A binder for this site on an adhesin from a Methylococcaceae bacterium faces a problem of mixed chemistry. Acids, amides, histidines and a lysine lie among a few hydrophobic side chains on strands and loops, and any polar group that loses its water on binding needs a new partner.

Target sequence: MKSNLIKLTVASGLLLGYMGAVSAHDVLNQPIGATVGATDYFQVTCTTDGVATERLEVQVNDDTAGSSILSLQVKKGLVARNTTDPVGANGVFSPLVTINGGNGIYDVIVDKTTAAARQYDISFHCKSSAANGNIHTGTAISQKQNQ

The starting design, a helical minibinder of 63 residues: SRKEIRQYMLKEIDQLKNKKHRDFLYDMLQEFDTGNYSEEEMAEFLAIFQKVVDIFEALEAAQ

Every structure and binding outcome here comes from prediction, and none has been measured. Each variant is built on and compared with the reference, the best design up to that point.

## Variant 1: R2M, D27E, D33W

With R2M, D27E and D33W, the modelled interface deteriorates sharply. In the reference, binder Arg2 hydrogen-bonds to the backbone of target Gly91, Asp27 forms a salt bridge with target Lys127, and Asp33 lies against target Phe93. The variant cannot be placed reliably, so its contacts are unknown and no single substitution can be blamed.

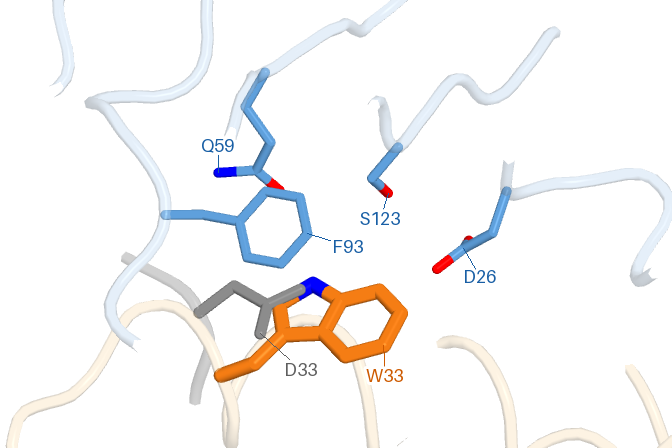
D33W near target Gln59 and Phe93, with the old side chain gray, the new one orange and target residues blue. In every panel, a dashed line is a polar contact in that particular model; only those that persist from model to model count as bonds in the text.

## Variant 2: Y26D, D33S

Y26D and D33S, both in helix 2, come out ahead in the prediction and are carried forward. Binder Tyr26 simply rests on target His25, whereas the new Asp26 hydrogen-bonds to target His25, His125 and His136. Binder Ser33 keeps the backbone hydrogen bond and packing with target Phe93. A carboxylate plausibly suits the histidine cluster, although neither substitution is tested alone.

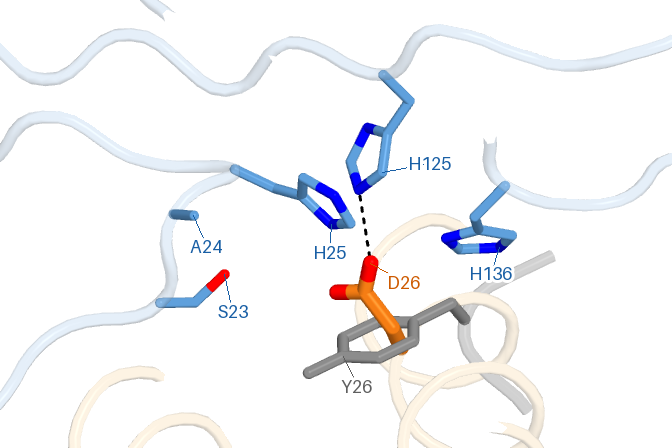
Y26D among target His25, His125 and His136.

## Variant 3: R2T, E4Y, D23N

R2T, E4Y and D23N together are expected to hurt greatly. Binder Thr2 still touches target Gly91 but gives up the hydrogen bond and the contact with target Val92. Binder position 4 has no steady partner, and Asn23 stays against target His136. As the binder shifts, its Asn36 reaches target Val92, but its Lys19 loses a hydrogen bond to the His136 backbone. The lost bonds may account for the decline.

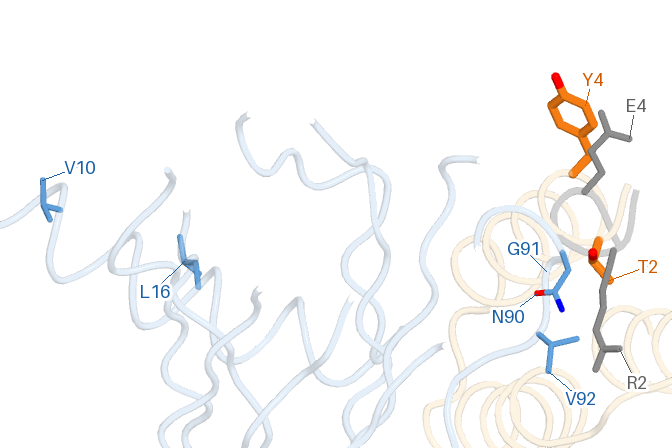
R2T and E4Y, with target Asn90, Gly91 and Val92.

## Variant 4: E4D, L10Q

The pair E4D and L10Q falls far behind in the prediction. Binder Leu10, in helix 1, packs against target Asp26 and Leu28, while Gln10 only grazes that aspartate. The binder moves, and its Arg2 loses the bond to target Gly91. Since binder position 4 remains without a steady contact, lost hydrophobic packing is the likelier cause.

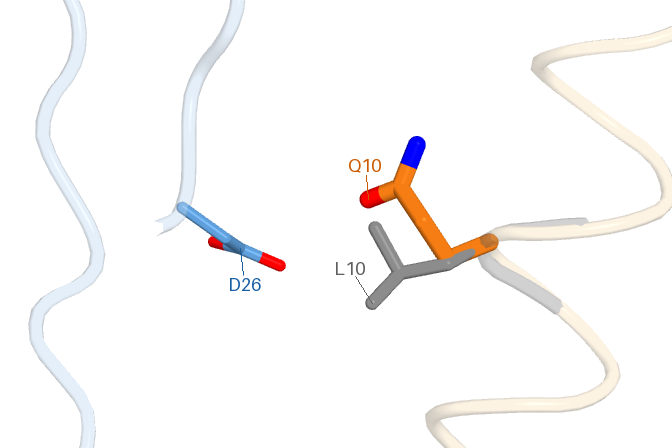
L10Q beside target Asp26, with the old binder laid onto the new pose.

## Variant 5: K3E, Y8Q, Q30L

Combining K3E, Y8Q and Q30L is expected to reduce affinity severely, and no dependable complex emerges. In the reference, binder Lys3 forms salt bridges with target Asp63 and Asp121, Gln30 hydrogen-bonds to target Glu57 and Lys127, and Tyr8 has no steady partner. Glutamate would probably be repelled by those aspartates, and a leucine side chain cannot hydrogen-bond, so either could contribute.

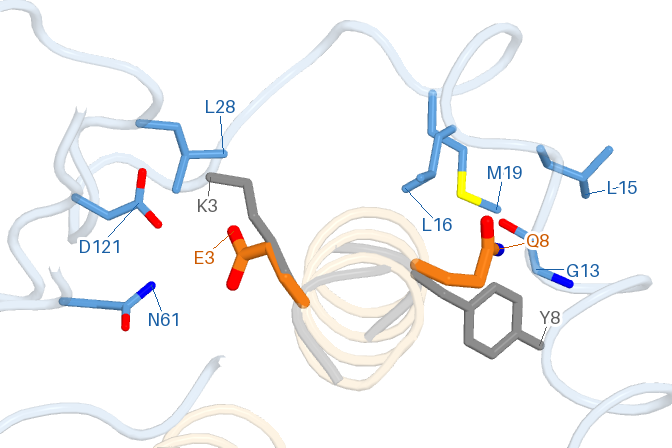
K3E and Y8Q laid onto the earlier pose, with target Leu28, Asn61 and Asp121.

## Variant 6: R6H, E40Q

After R6H and E40Q, the modelled interface deteriorates badly, leaving the binder's placement uncertain. Binder Arg6 normally pairs with target Asp26 and lies against target Phe93, whereas Glu40, in helix 3, makes no lasting contact. Histidine, shorter and mostly neutral, may be unable to span both partners.

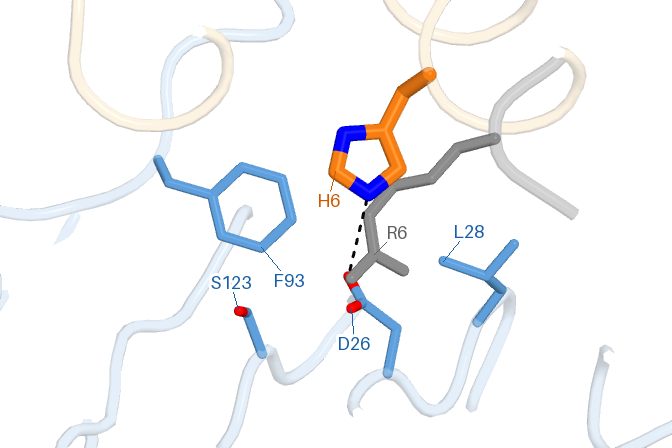
R6H near target Asp26, Leu28 and Phe93.

## Variant 7: D27Y, S33F

D27Y with S33F comes out far behind in the prediction, without a trustworthy binding pose. In the reference, binder Asp27 engages target Lys127 and His136, and Ser33 sits backbone to backbone with target Phe93. Tyrosine removes the charge needed for the salt bridge, and phenylalanine may crowd the close backbone approach.

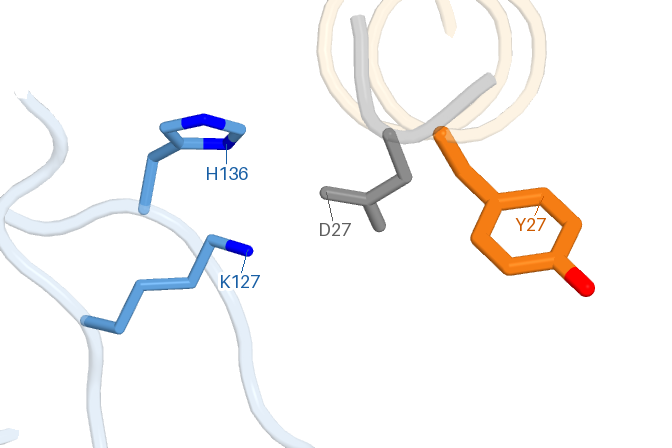
D27Y beside target Lys127 and His136.

## Variant 8: Q7R, D26N, L46Y

The set Q7R, D26N and L46Y is expected to hurt considerably, and its pose is unreliable. In the reference, binder Gln7 touches target Leu28, binder Asp26 bonds to the target histidines, and Leu46 has no steady partner. Asparagine keeps aspartate's shape without its charge, which hints that charge matters here, but the other substitutions cloud that reading.

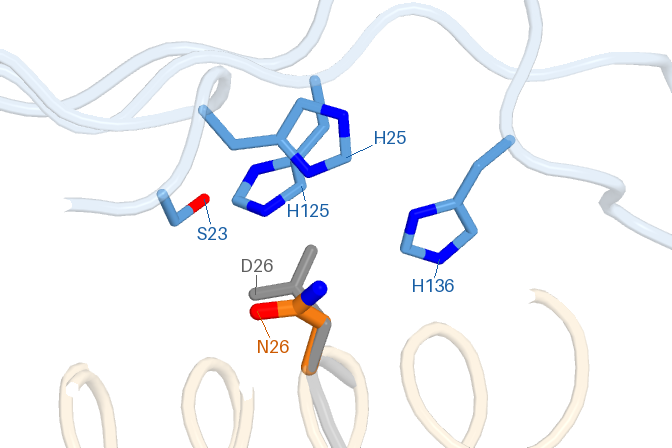
D26N laid onto the earlier pose, among target His25, His125 and His136.

## Variant 9: D23Y, Q30I

D23Y and Q30I make the modelled interface deteriorate steeply. Binder Tyr23 adds packing against target Ile135 and bonds to the backbone of target His136, while binder Lys19 loses its bond there in the shifted pose. Binder Ile30 still touches target His125 but no longer meets Glu57, Leu96 or Lys127. These losses seem to outweigh the tyrosine's new contacts.

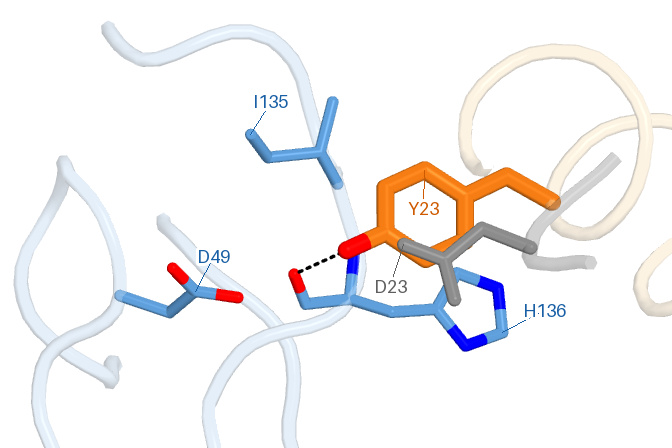
D23Y with target Asp49, Ile135 and His136.

## Variant 10: D23Q, L46I

D23Q and L46I are expected to reduce affinity. Binder Gln23 reaches target Ile135 as well as His136, and Ile46 just brushes target Ile6. Again the pose shifts and binder Lys19 loses its backbone partner, suggesting that extra packing here does not pay for disturbing a neighbour.

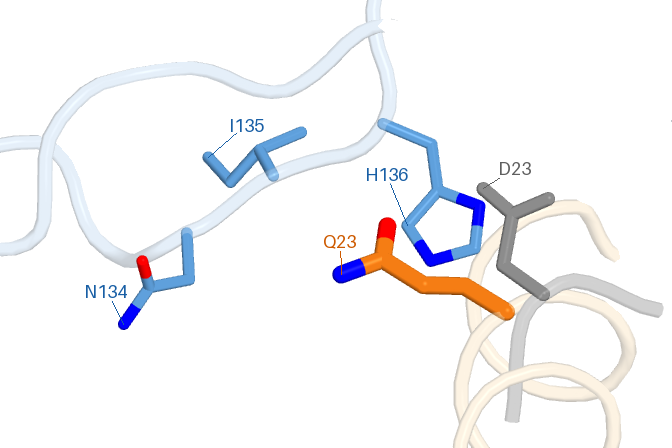
D23Q next to target Asn134, Ile135 and His136.

## Variant 11: R2H, R6Y

With R2H and R6Y, the modelled interface improves, and this variant becomes the reference. Binder His2 preserves arginine's contacts with target Gly91 and Val92. Binder Tyr6 replaces the salt bridge to target Asp26 with a hydrogen bond and packs against both that residue and Phe93, perhaps using reach that histidine lacks. The pose adjusts, bringing binder Leu10 onto target Ser23 and letting Ser33 hydrogen-bond to target Gln59. The credit belongs to the pair.

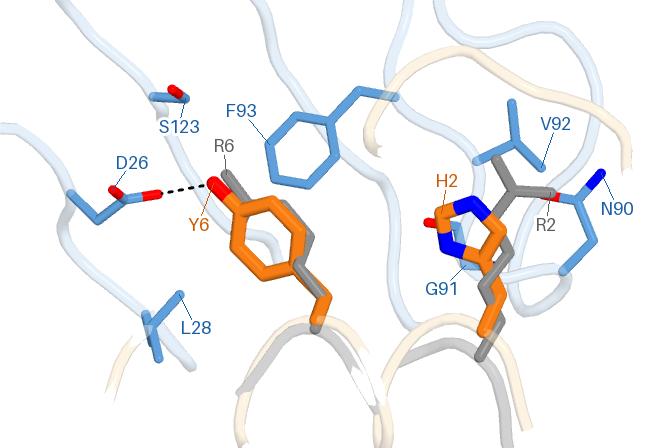
R6Y and R2H with target Asp26, Gly91, Val92 and Phe93, the old binder laid onto the new pose.

## Variant 12: E12Q, Q30E, N36R

E12Q, Q30E and N36R leave the design far behind in the prediction. Binder Glu30 forms a salt bridge with target Lys127 but puts negative charge beside target Glu57. Glutamine can both donate and accept hydrogen bonds, which probably suits this mixed pair better. Binder Arg36 packs more closely against target Val92, Gln12 has no steady partner, and a shift takes Leu10 off target Ser23.

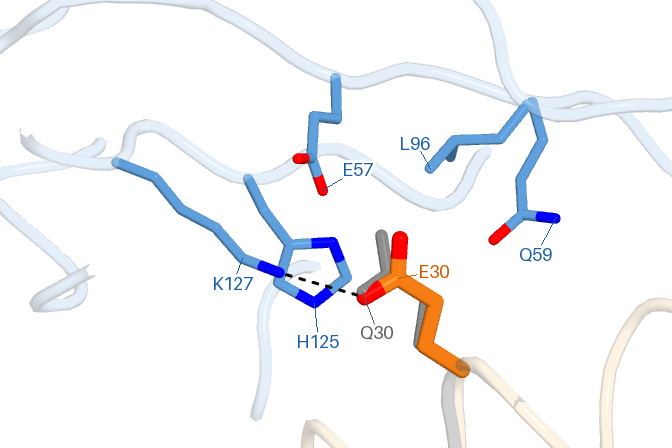
Q30E with target Glu57, His125 and Lys127.

## Variant 13: K3R, D23N

K3R together with D23N is expected to hurt. Binder Arg3 retains lysine's bonds to target Asn29, Asp63 and Asp121, and Asn23 even adds a hydrogen bond to target His136. The pose moves, but the contacts do not explain the decline.

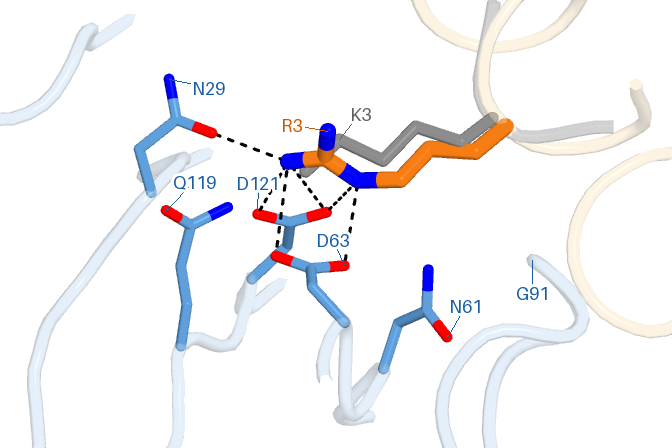
K3R among target Asn29, Asp63 and Asp121.

## Variant 14: Q7Y, S33F, T34I

Under Q7Y, S33F and T34I, the modelled interface deteriorates greatly. Binder Tyr7 gains a hydrogen bond to target Asn29. However, Phe33 loses serine's bonds to target Gln59 and Phe93, and both it and Ile34 now only skim Phe93. Binder His2 leaves target Val92 and moves its bond from Gly91 to Asn90. Added bulk plausibly pushes helix 2 away from this target loop.

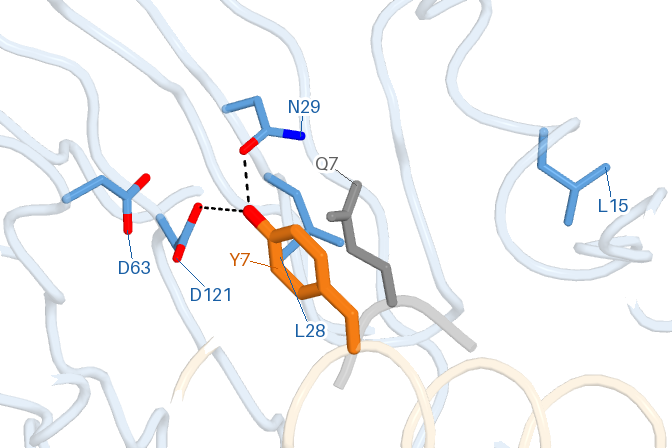
Q7Y beside target Leu28 and Asn29.

## Variant 15: K11S, D14E

K11S and D14E come out about level in the prediction and are not kept. Binder position 11 has no steady contact either way, and Glu14 merely grazes target Val22 and Ser23, much as aspartate grazes Ser23.

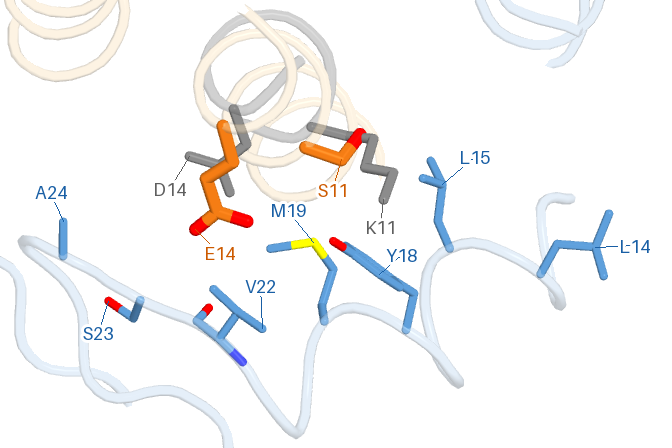
D14E and K11S, with target Val22 and Ser23.

## Variant 16: Y6Q, D26R, A43S

Y6Q, D26R and A43S are expected to reduce affinity drastically, and the binder finds no reliable position. Binder Gln6 lacks the ring that lies on target Phe93, while Arg26 presents a long cation to the target histidines in place of a compact anion. Either seems a likelier cause than the change at binder Ala43, which has no steady partner.

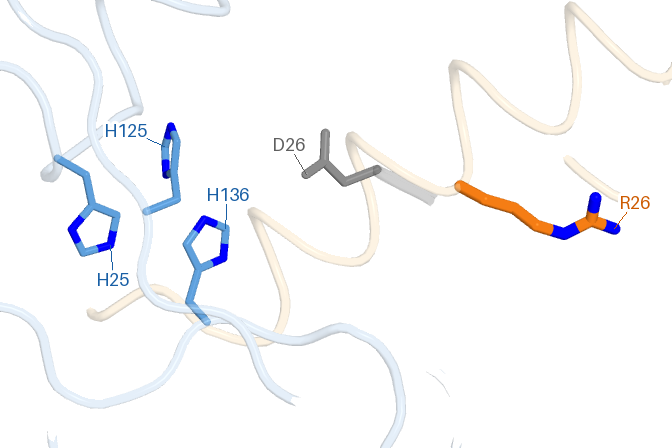
D26R with target His25, His125 and His136.

## Variant 17: D14E, A43Q

With D14E and A43Q, the modelled interface fares about the same, so the reference stands. Binder Glu14 now packs against target Ser23 and hydrogen-bonds to it, while Gln43 makes no lasting contact. An added hydrogen bond need not help, perhaps because water serves those groups equally well.

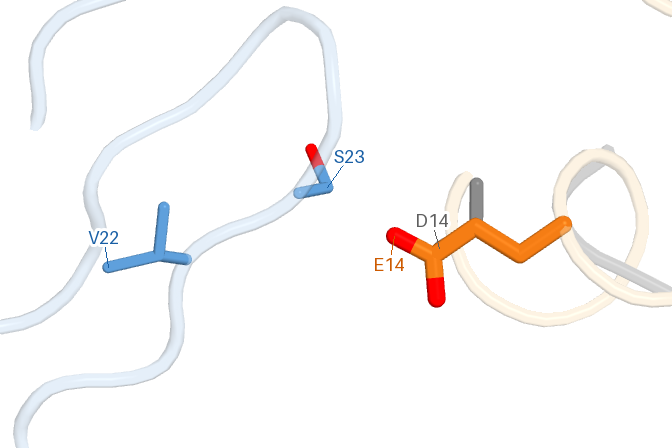
D14E beside target Val22 and Ser23.

## Variant 18: E12Q, S38T, L59E

E12Q, S38T and L59E come out ahead in the prediction and join the reference. These binder positions lie in helix 1, a loop and helix 3, respectively. None touches the target steadily before or after, so the contacts leave the gain unexplained.

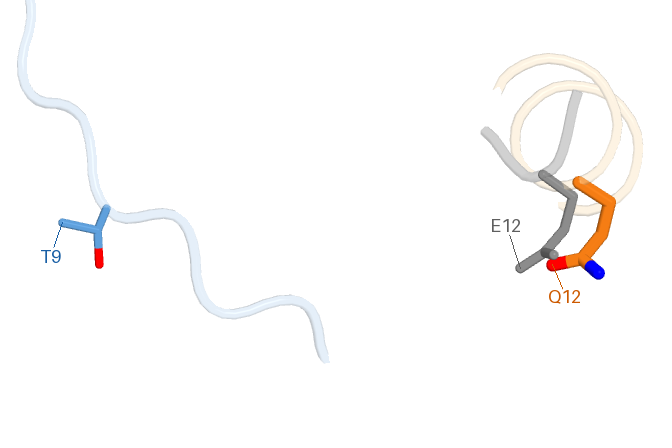
E12Q, with target Thr9.

## What this target wants

Variant 18 is the best design overall, far ahead of the start in the prediction and with a confidently modelled interface. It carries R2H, R6Y, E12Q, Y26D, D33S, S38T and L59E.

Final sequence: SHKEIYQYMLKQIDQLKNKKHRDFLDDMLQEFSTGNYTEEEMAEFLAIFQKVVDIFEAEEAAQ

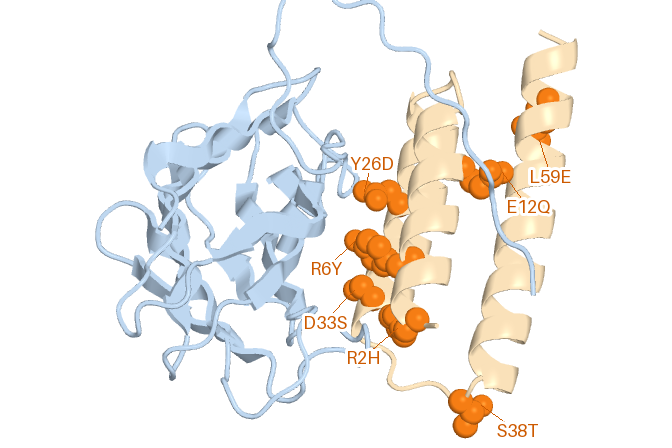
The final complex, with the target pale blue, the binder pale orange and side chains that differ from the start as orange spheres.

On binder helix 1, the predictions favor a hydrogen-bond donor such as His2 for the backbone of target Gly91, and a positive Lys3 for target Asp63 and Asp121. Position 6 suits a residue that spans target Asp26 and Phe93, as tyrosine or arginine does, and hydrophobic Leu10 covers target Leu28.

On helix 2, they favor binder Asp26 at the target's histidine cluster, Asp27 opposite target Lys127, and neutral Gln30 between target Glu57 and Lys127. Small residues, Ser33 and Thr34, fit against target Phe93, while binder Lys19 and Asp23 are best retained beside target His136.

Because the substitutions come in groups, these preferences remain inferences. The predictions argue against reversing the charge at binder position 3 or 26, making position 10 polar, placing an acid or a hydrophobic residue at position 30, and putting a bulky aromatic at position 33.